Designing a nanobody against a DUF7668 domain-containing protein

The target is a DUF7668 domain-containing protein from Pseudomonas xanthosomatis.

Target sequence: MTIPNKTIDEIRELIAALSTWDFSTIAQKNWQGRTVTADLERVMLEYGGTFTPPPNNFFDYAECYDLEGGAGCLIEVPLWTIEAGKSDLVITIDFDNTSKSVCINDLRVP

Starting nanobody, numbered sequentially: EVQLVESGGGVVQPGGSLRLSCVASRIPISNMVIAWYRQTPGNQRDWLATITPSGREAYADSVKGRFTVSRDNAKNTVYLQMNSLRPEDTALYYCRDQRRGYWGQGTLVTVSS

All structures and binding changes here are computed predictions, not observations.

If the starting nanobody, our first template, acquires Thr50 to Val and Arg99 to Lys, which way does predicted binding move? Sharply downward. In the template, CDR2's Thr50 lies against target Leu45, while CDR3's Arg99 touches target Thr20 and hydrogen-bonds to the Trp21 backbone. The new design has no reliable pose, so we cannot tell which replacement matters.

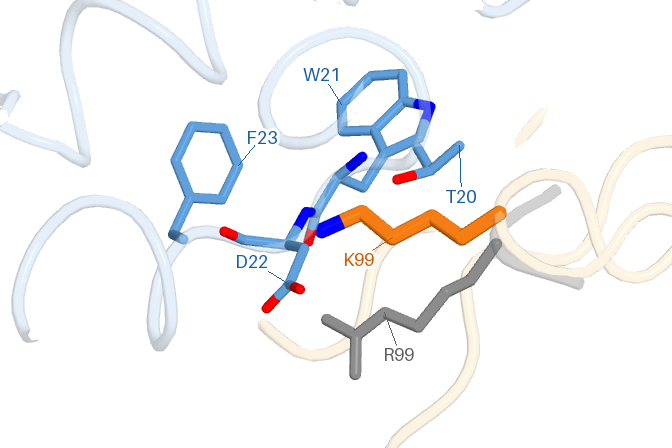
Arg99 to Lys, overlaid on the template's pose near target Thr20, Trp21 and Asp22, with the old side chain gray, the new orange and the target blue. These views use one predicted model apiece and draw its polar contacts as dashes; some don't hold up in repeat predictions, and the text doesn't count them.

Do Glu57 to Leu and Arg99 to Ile favour binding or disfavour it? They strongly disfavour it in the prediction, leaving no dependable complex. Glu57 only grazes target Leu45. Isoleucine's side chain cannot make arginine's hydrogen bond, a possible but unisolated cause.

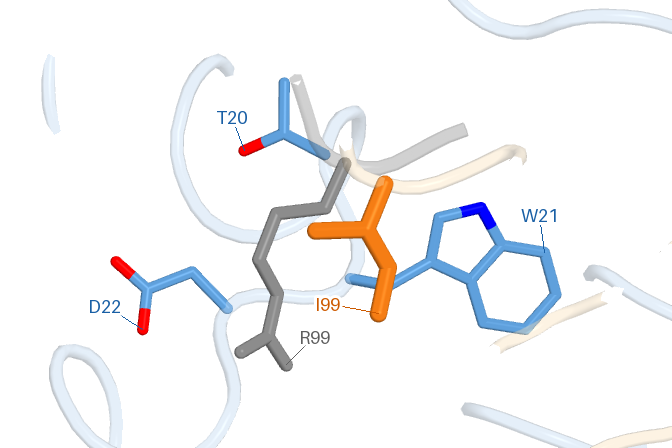
Arg99 to Ile beside target Thr20, Trp21 and Asp22.

Do Gln98 to Phe and Arg99 to Lys improve binding, or are they a liability? They are a serious predicted liability. Gln98 brushes target Thr20, Trp21, Gly49 and Thr50, where a rigid ring might fit poorly, but the design's placement is too uncertain to check.

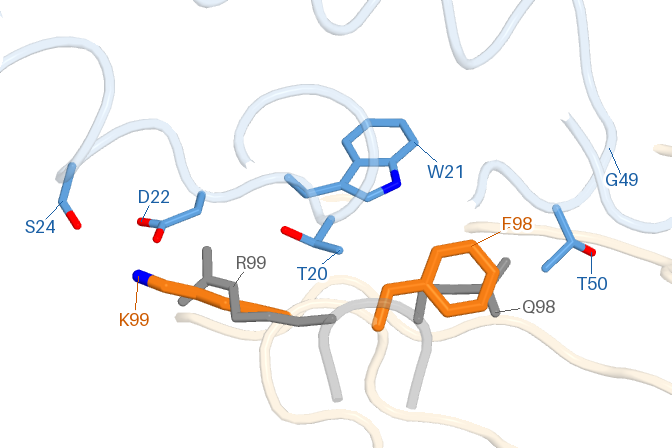
Gln98 to Phe and Arg99 to Lys near target Trp21, Asp22 and Thr50.

Do Arg56 to Glu and Arg96 to Lys improve complementarity? No, modelled binding worsens greatly. The binder's Arg56 rests on target Leu45, close to the like-charged Arg42, and Arg96 scarcely reaches target Thr50. Reversing the charge at 56 sounds attractive, but target Glu41 is also nearby, and the pair yields no credible pose.

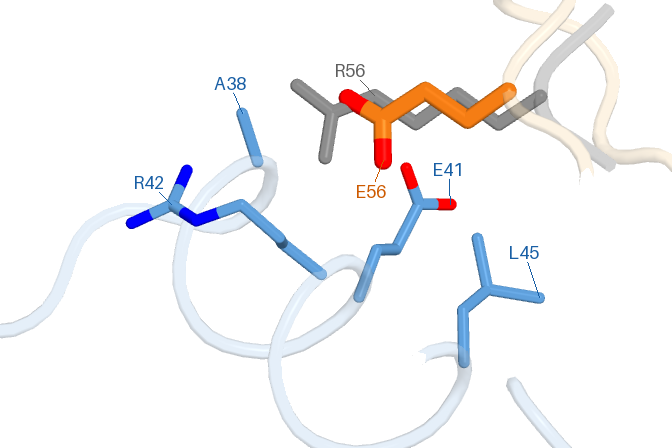
Arg56 to Glu among target Glu41, Arg42 and Leu45.

How does a design with Ser54 to Lys and Arg56 to Phe bind compared with the template? Far more weakly, by prediction, with no settled pose. Phenylalanine removes the charge beside target Arg42, but lysine replaces a small hydroxyl group that hydrogen-bonds to target Glu41. Either larger shape could be awkward.

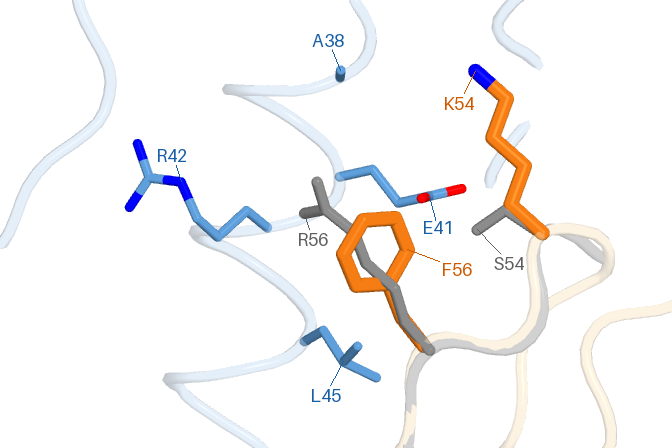
Ser54 to Lys and Arg56 to Phe, overlaid on the template's pose near target Glu41 and Arg42.

Will a design with Ser54 to Gly and Ala58 to Met bind worse? Yes, it is expected to bind much worse, and cannot be placed reliably. Glycine has no hydroxyl for target Glu41, and methionine may need more room than Ala58 occupies against target Leu45.

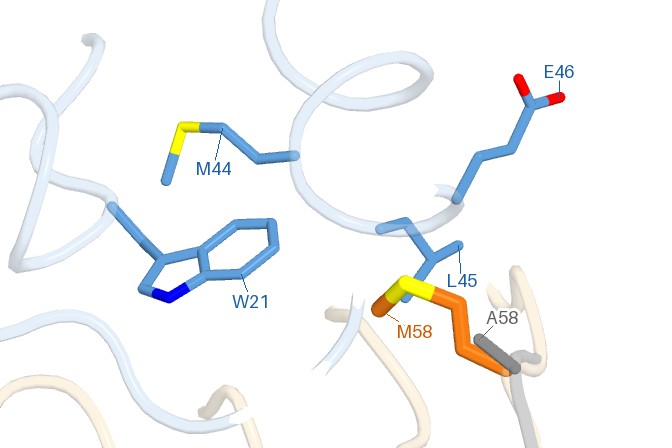
Ala58 to Met, overlaid on the template's pose near target Met44, Leu45 and Glu46.

Suppose the template acquires Arg56 to Tyr and Gln98 to Asp: where does computed binding go? Steeply down. A ring replaces the flexible chain on target Leu45, and a negative charge replaces the amide near target Trp21. With no trustworthy pose, the cause stays open.

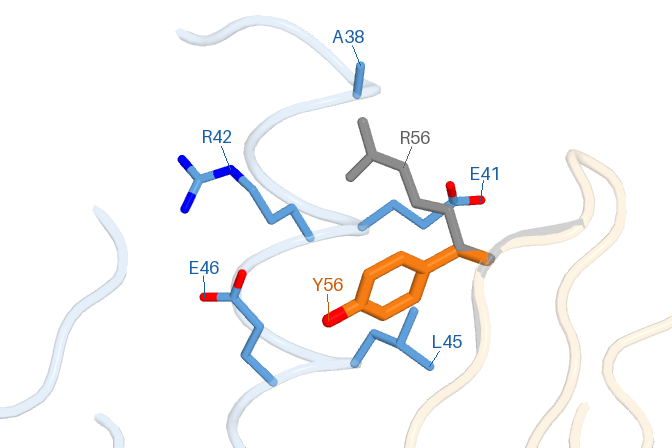
Arg56 to Tyr, overlaid on the template's pose near target Glu41, Arg42 and Leu45.

Are Val33 to Leu and Arg96 to Thr favourable? No, they are predicted to be highly unfavourable, and no convincing complex forms. CDR1's Val33 sits against target Trp21, where leucine adds bulk. Arg96 has so little target contact that any role it plays may be indirect.

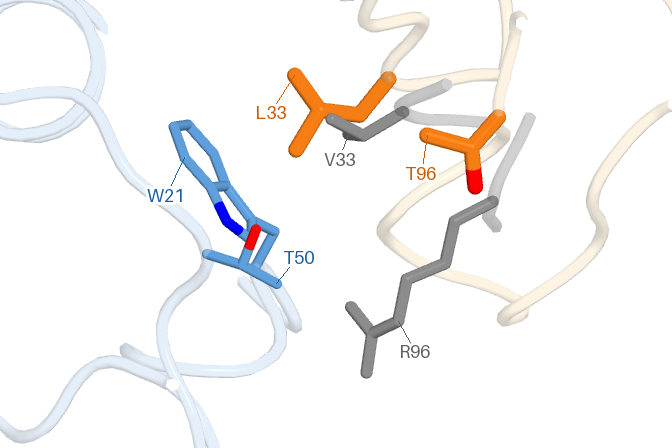
Val33 to Leu and Arg96 to Thr near target Trp21 and Thr50.

Is Thr52 to Ala an improvement or a liability? It improves predicted binding, and this design becomes the template. Alanine keeps threonine's contacts with target Glu41 and Leu45, and the binder's Arg56 now packs against target Arg42. Perhaps the smaller side chain lets CDR2 settle differently on this helix.

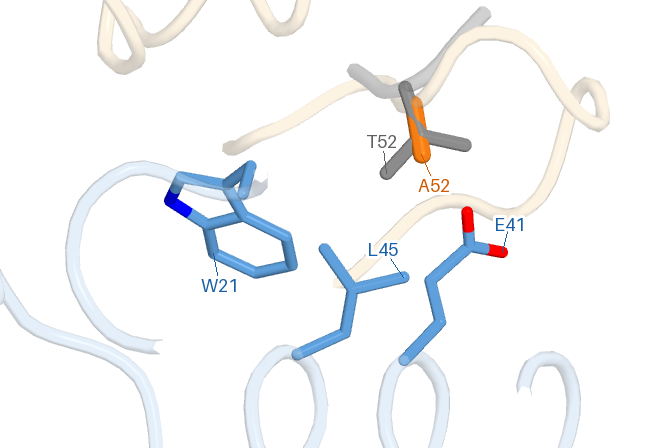
Thr52 to Ala beside target Trp21, Glu41 and Leu45.

Does Gln98 to Ser make a better fit? No, computed binding worsens. Glutamine lightly touches target Thr20, Trp21, Gly49 and Thr50, whereas the shorter serine grazes only Trp21. Even glancing contacts may add up.

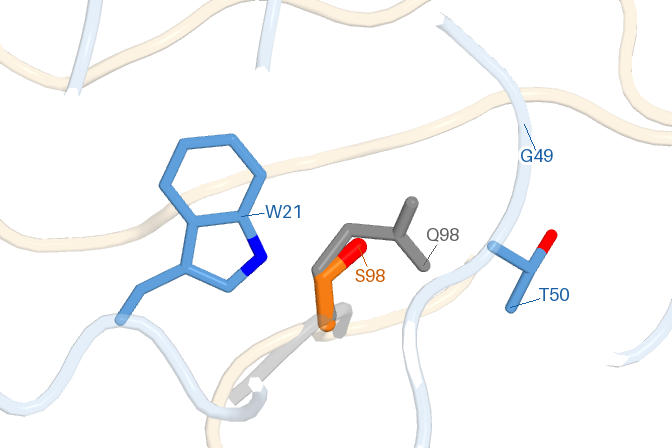
Gln98 to Ser near target Trp21, Gly49 and Thr50.

How does a design with Ala52 to Met and Arg99 to Lys compare? It is predicted to bind far more weakly, without a dependable pose. Ala52 is already against target Glu41 and Leu45, so methionine may crowd them. Arg99, in this template, touches target Thr20 and forms a salt bridge with Asp22.

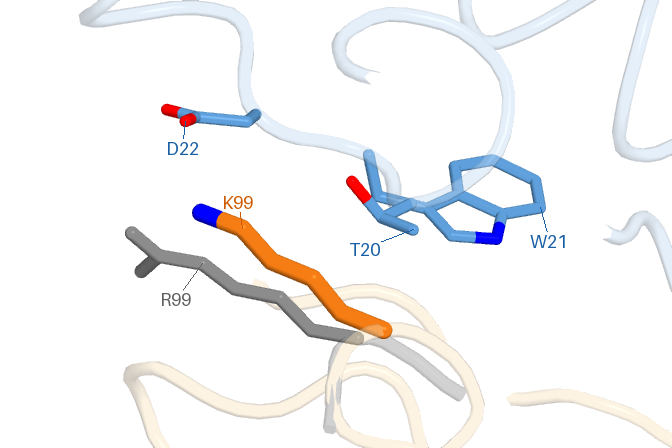
Arg99 to Lys, overlaid on the template's pose near target Thr20, Trp21 and Asp22.

Will Arg99 to Lys alone make binding worse? No, predicted binding is about equal, and the template stays. Lysine loses the Thr20 contact and the salt bridge but still lies against target Asp22. This points to Met52 as the likely trouble in the previous design.

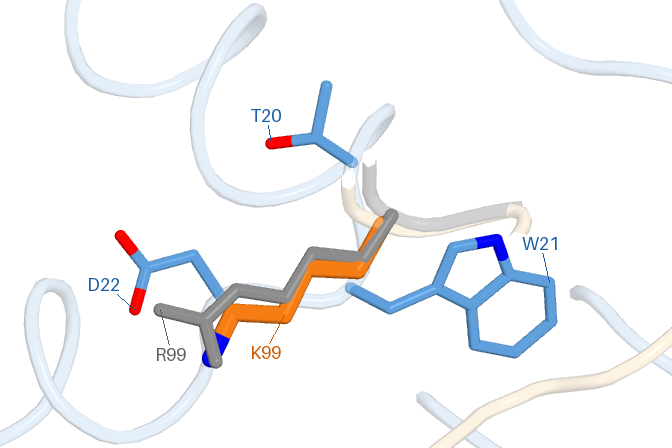
Arg99 to Lys alongside target Thr20, Trp21 and Asp22.

If the template takes on Arg56 to Met and Ala58 to Gly, which way does modelled binding move? Sharply upward, giving a new template. Arg56 lay against target Arg42 and Leu45, while methionine spreads over Ala38, Glu41 and Arg42. Gly58 only skims target Leu45, and the binder's Ala52 loosens its contacts with Glu41 and Leu45. A flexible, uncharged chain plausibly covers the helix without repelling Arg42, though glycine may contribute too.

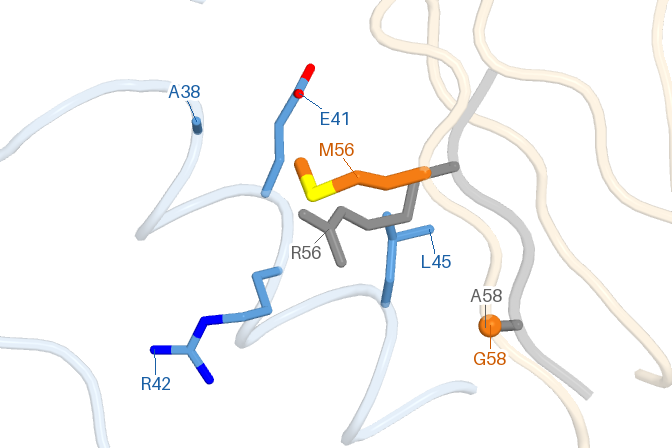
Arg56 to Met and Ala58 to Gly against target Ala38, Glu41, Arg42 and Leu45.

On this template, does Arg99 to Lys favour binding or disfavour it? Neither, the prediction suggests, so arginine stays. Both side chains form a salt bridge with target Asp22, and lysine also packs against it. Either long, positive residue seems to serve.

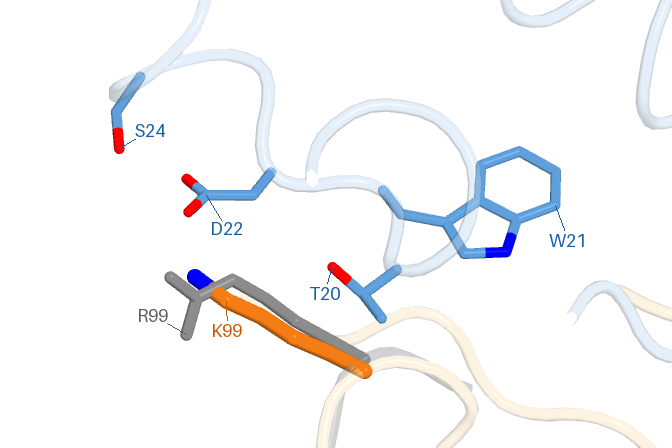
Arg99 to Lys near target Trp21, Asp22 and Ser24.

Is Gly58 to Arg a help or a liability? It is a severe predicted liability, leaving no reliable pose. Glycine sits just within reach of target Leu45. A long side chain probably lacks room here, which would also fit the earlier result with Met58.

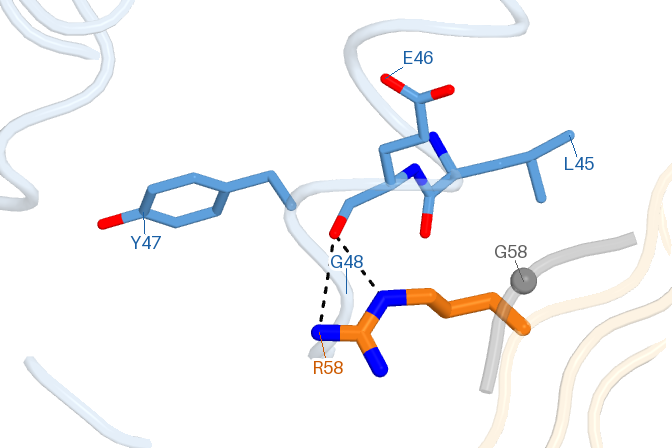
Gly58 to Arg beside target Leu45, Glu46, Tyr47 and Gly48.

Do Ser54 to Thr and Tyr59 to Arg improve complementarity? No, computed binding is essentially unchanged, and neither is kept. Serine's hydrogen bond to target Glu41 gives way to a faint touch, and neither residue at 59 contacts the target steadily. That bond appears dispensable, at least in this pairing.

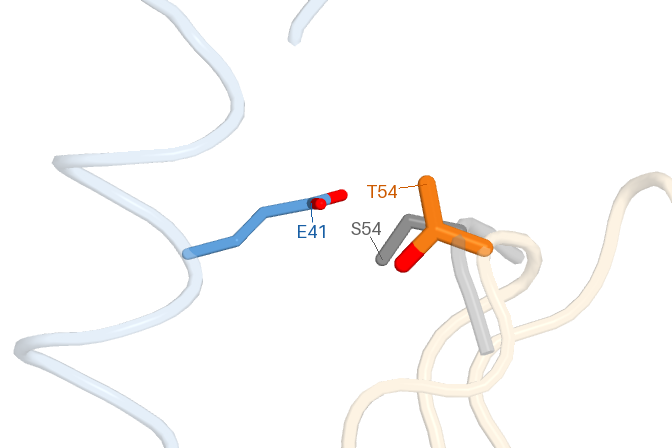
Ser54 to Thr beside target Glu41.

How does a design with Ala52 to Thr and Pro53 to Asp bind relative to the template? More tightly, by prediction, and both replacements are carried forward. Where Ala52 only brushed target Glu41 and Leu45, threonine packs against both and against Trp21. Pro53 grazed Glu41, and aspartate puts a like charge near it, so the contacts do not explain any benefit there. Alanine was preferred at 52 earlier, suggesting that the best size depends on the surrounding loop.

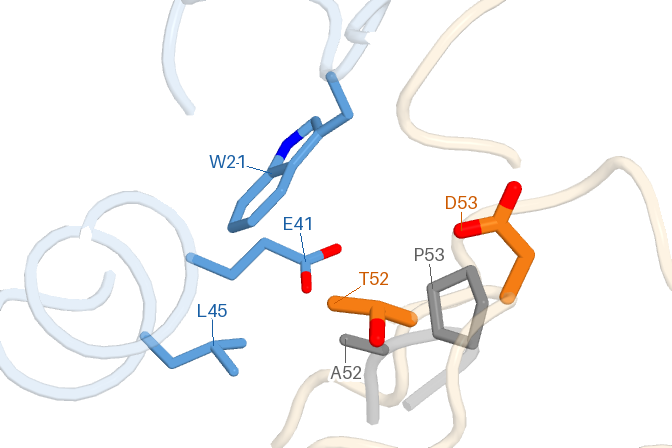
Ala52 to Thr and Pro53 to Asp near target Trp21, Glu41 and Leu45.

Will a design with Val33 to Leu and Arg99 to Asn bind worse? Yes, it is expected to. Leucine keeps valine's contact with target Trp21. Arg99 here lies against Trp21 and hydrogen-bonds to its backbone, whereas asparagine bonds to the backbone of target Thr20 instead. The binder also loses Thr52's packing against Trp21 and Glu41, and Ser54's bond to Glu41. Either replacement could have shifted CDR2.

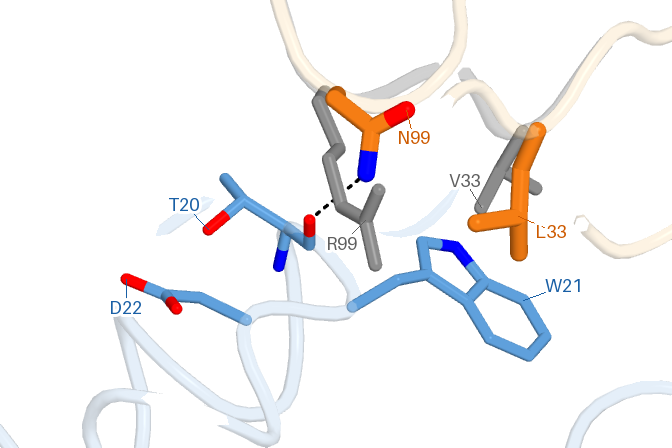
Val33 to Leu and Arg99 to Asn near target Thr20, Trp21 and Asp22.

The best design overall therefore differs from the start by Pro53 to Asp, Arg56 to Met and Ala58 to Gly, with Thr52 restored. Its predicted binding is far better, and its interface is modelled with confidence.

Final sequence: EVQLVESGGGVVQPGGSLRLSCVASRIPISNMVIAWYRQTPGNQRDWLATITDSGMEGYADSVKGRFTVSRDNAKNTVYLQMNSLRPEDTALYYCRDQRRGYWGQGTLVTVSS

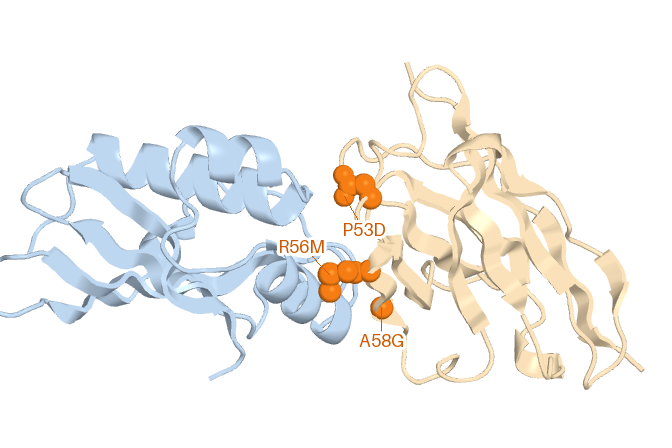
The final complex, with the target pale blue, the binder pale orange and side chains that differ from the start as orange spheres.

What, then, does this target want? Along its helix from Ala38 to Leu45, the predictions favour a closely fitting CDR2: Thr50 against Leu45, a small threonine or alanine at 52, serine or threonine at 54 beside Glu41, and flexible, uncharged Met56 paired with Gly58. At the target's Trp21 and Asp22 loop, they favour compact Val33 and a long, positive arginine or lysine at 99, with glutamine retained at 98. Framework residues, never varied here, complete the interface: Tyr37 hydrogen-bonds to target Thr50, and Trp47 covers target Gly48 and Gly49.

The predictions argue against long side chains at 52 and 58 and against shortening Gln98 to serine. Rings or glutamate at 56, leucine at 33, replacements of Arg96 and uncharged residues at 99 also warrant caution, though each fared poorly only alongside a second replacement.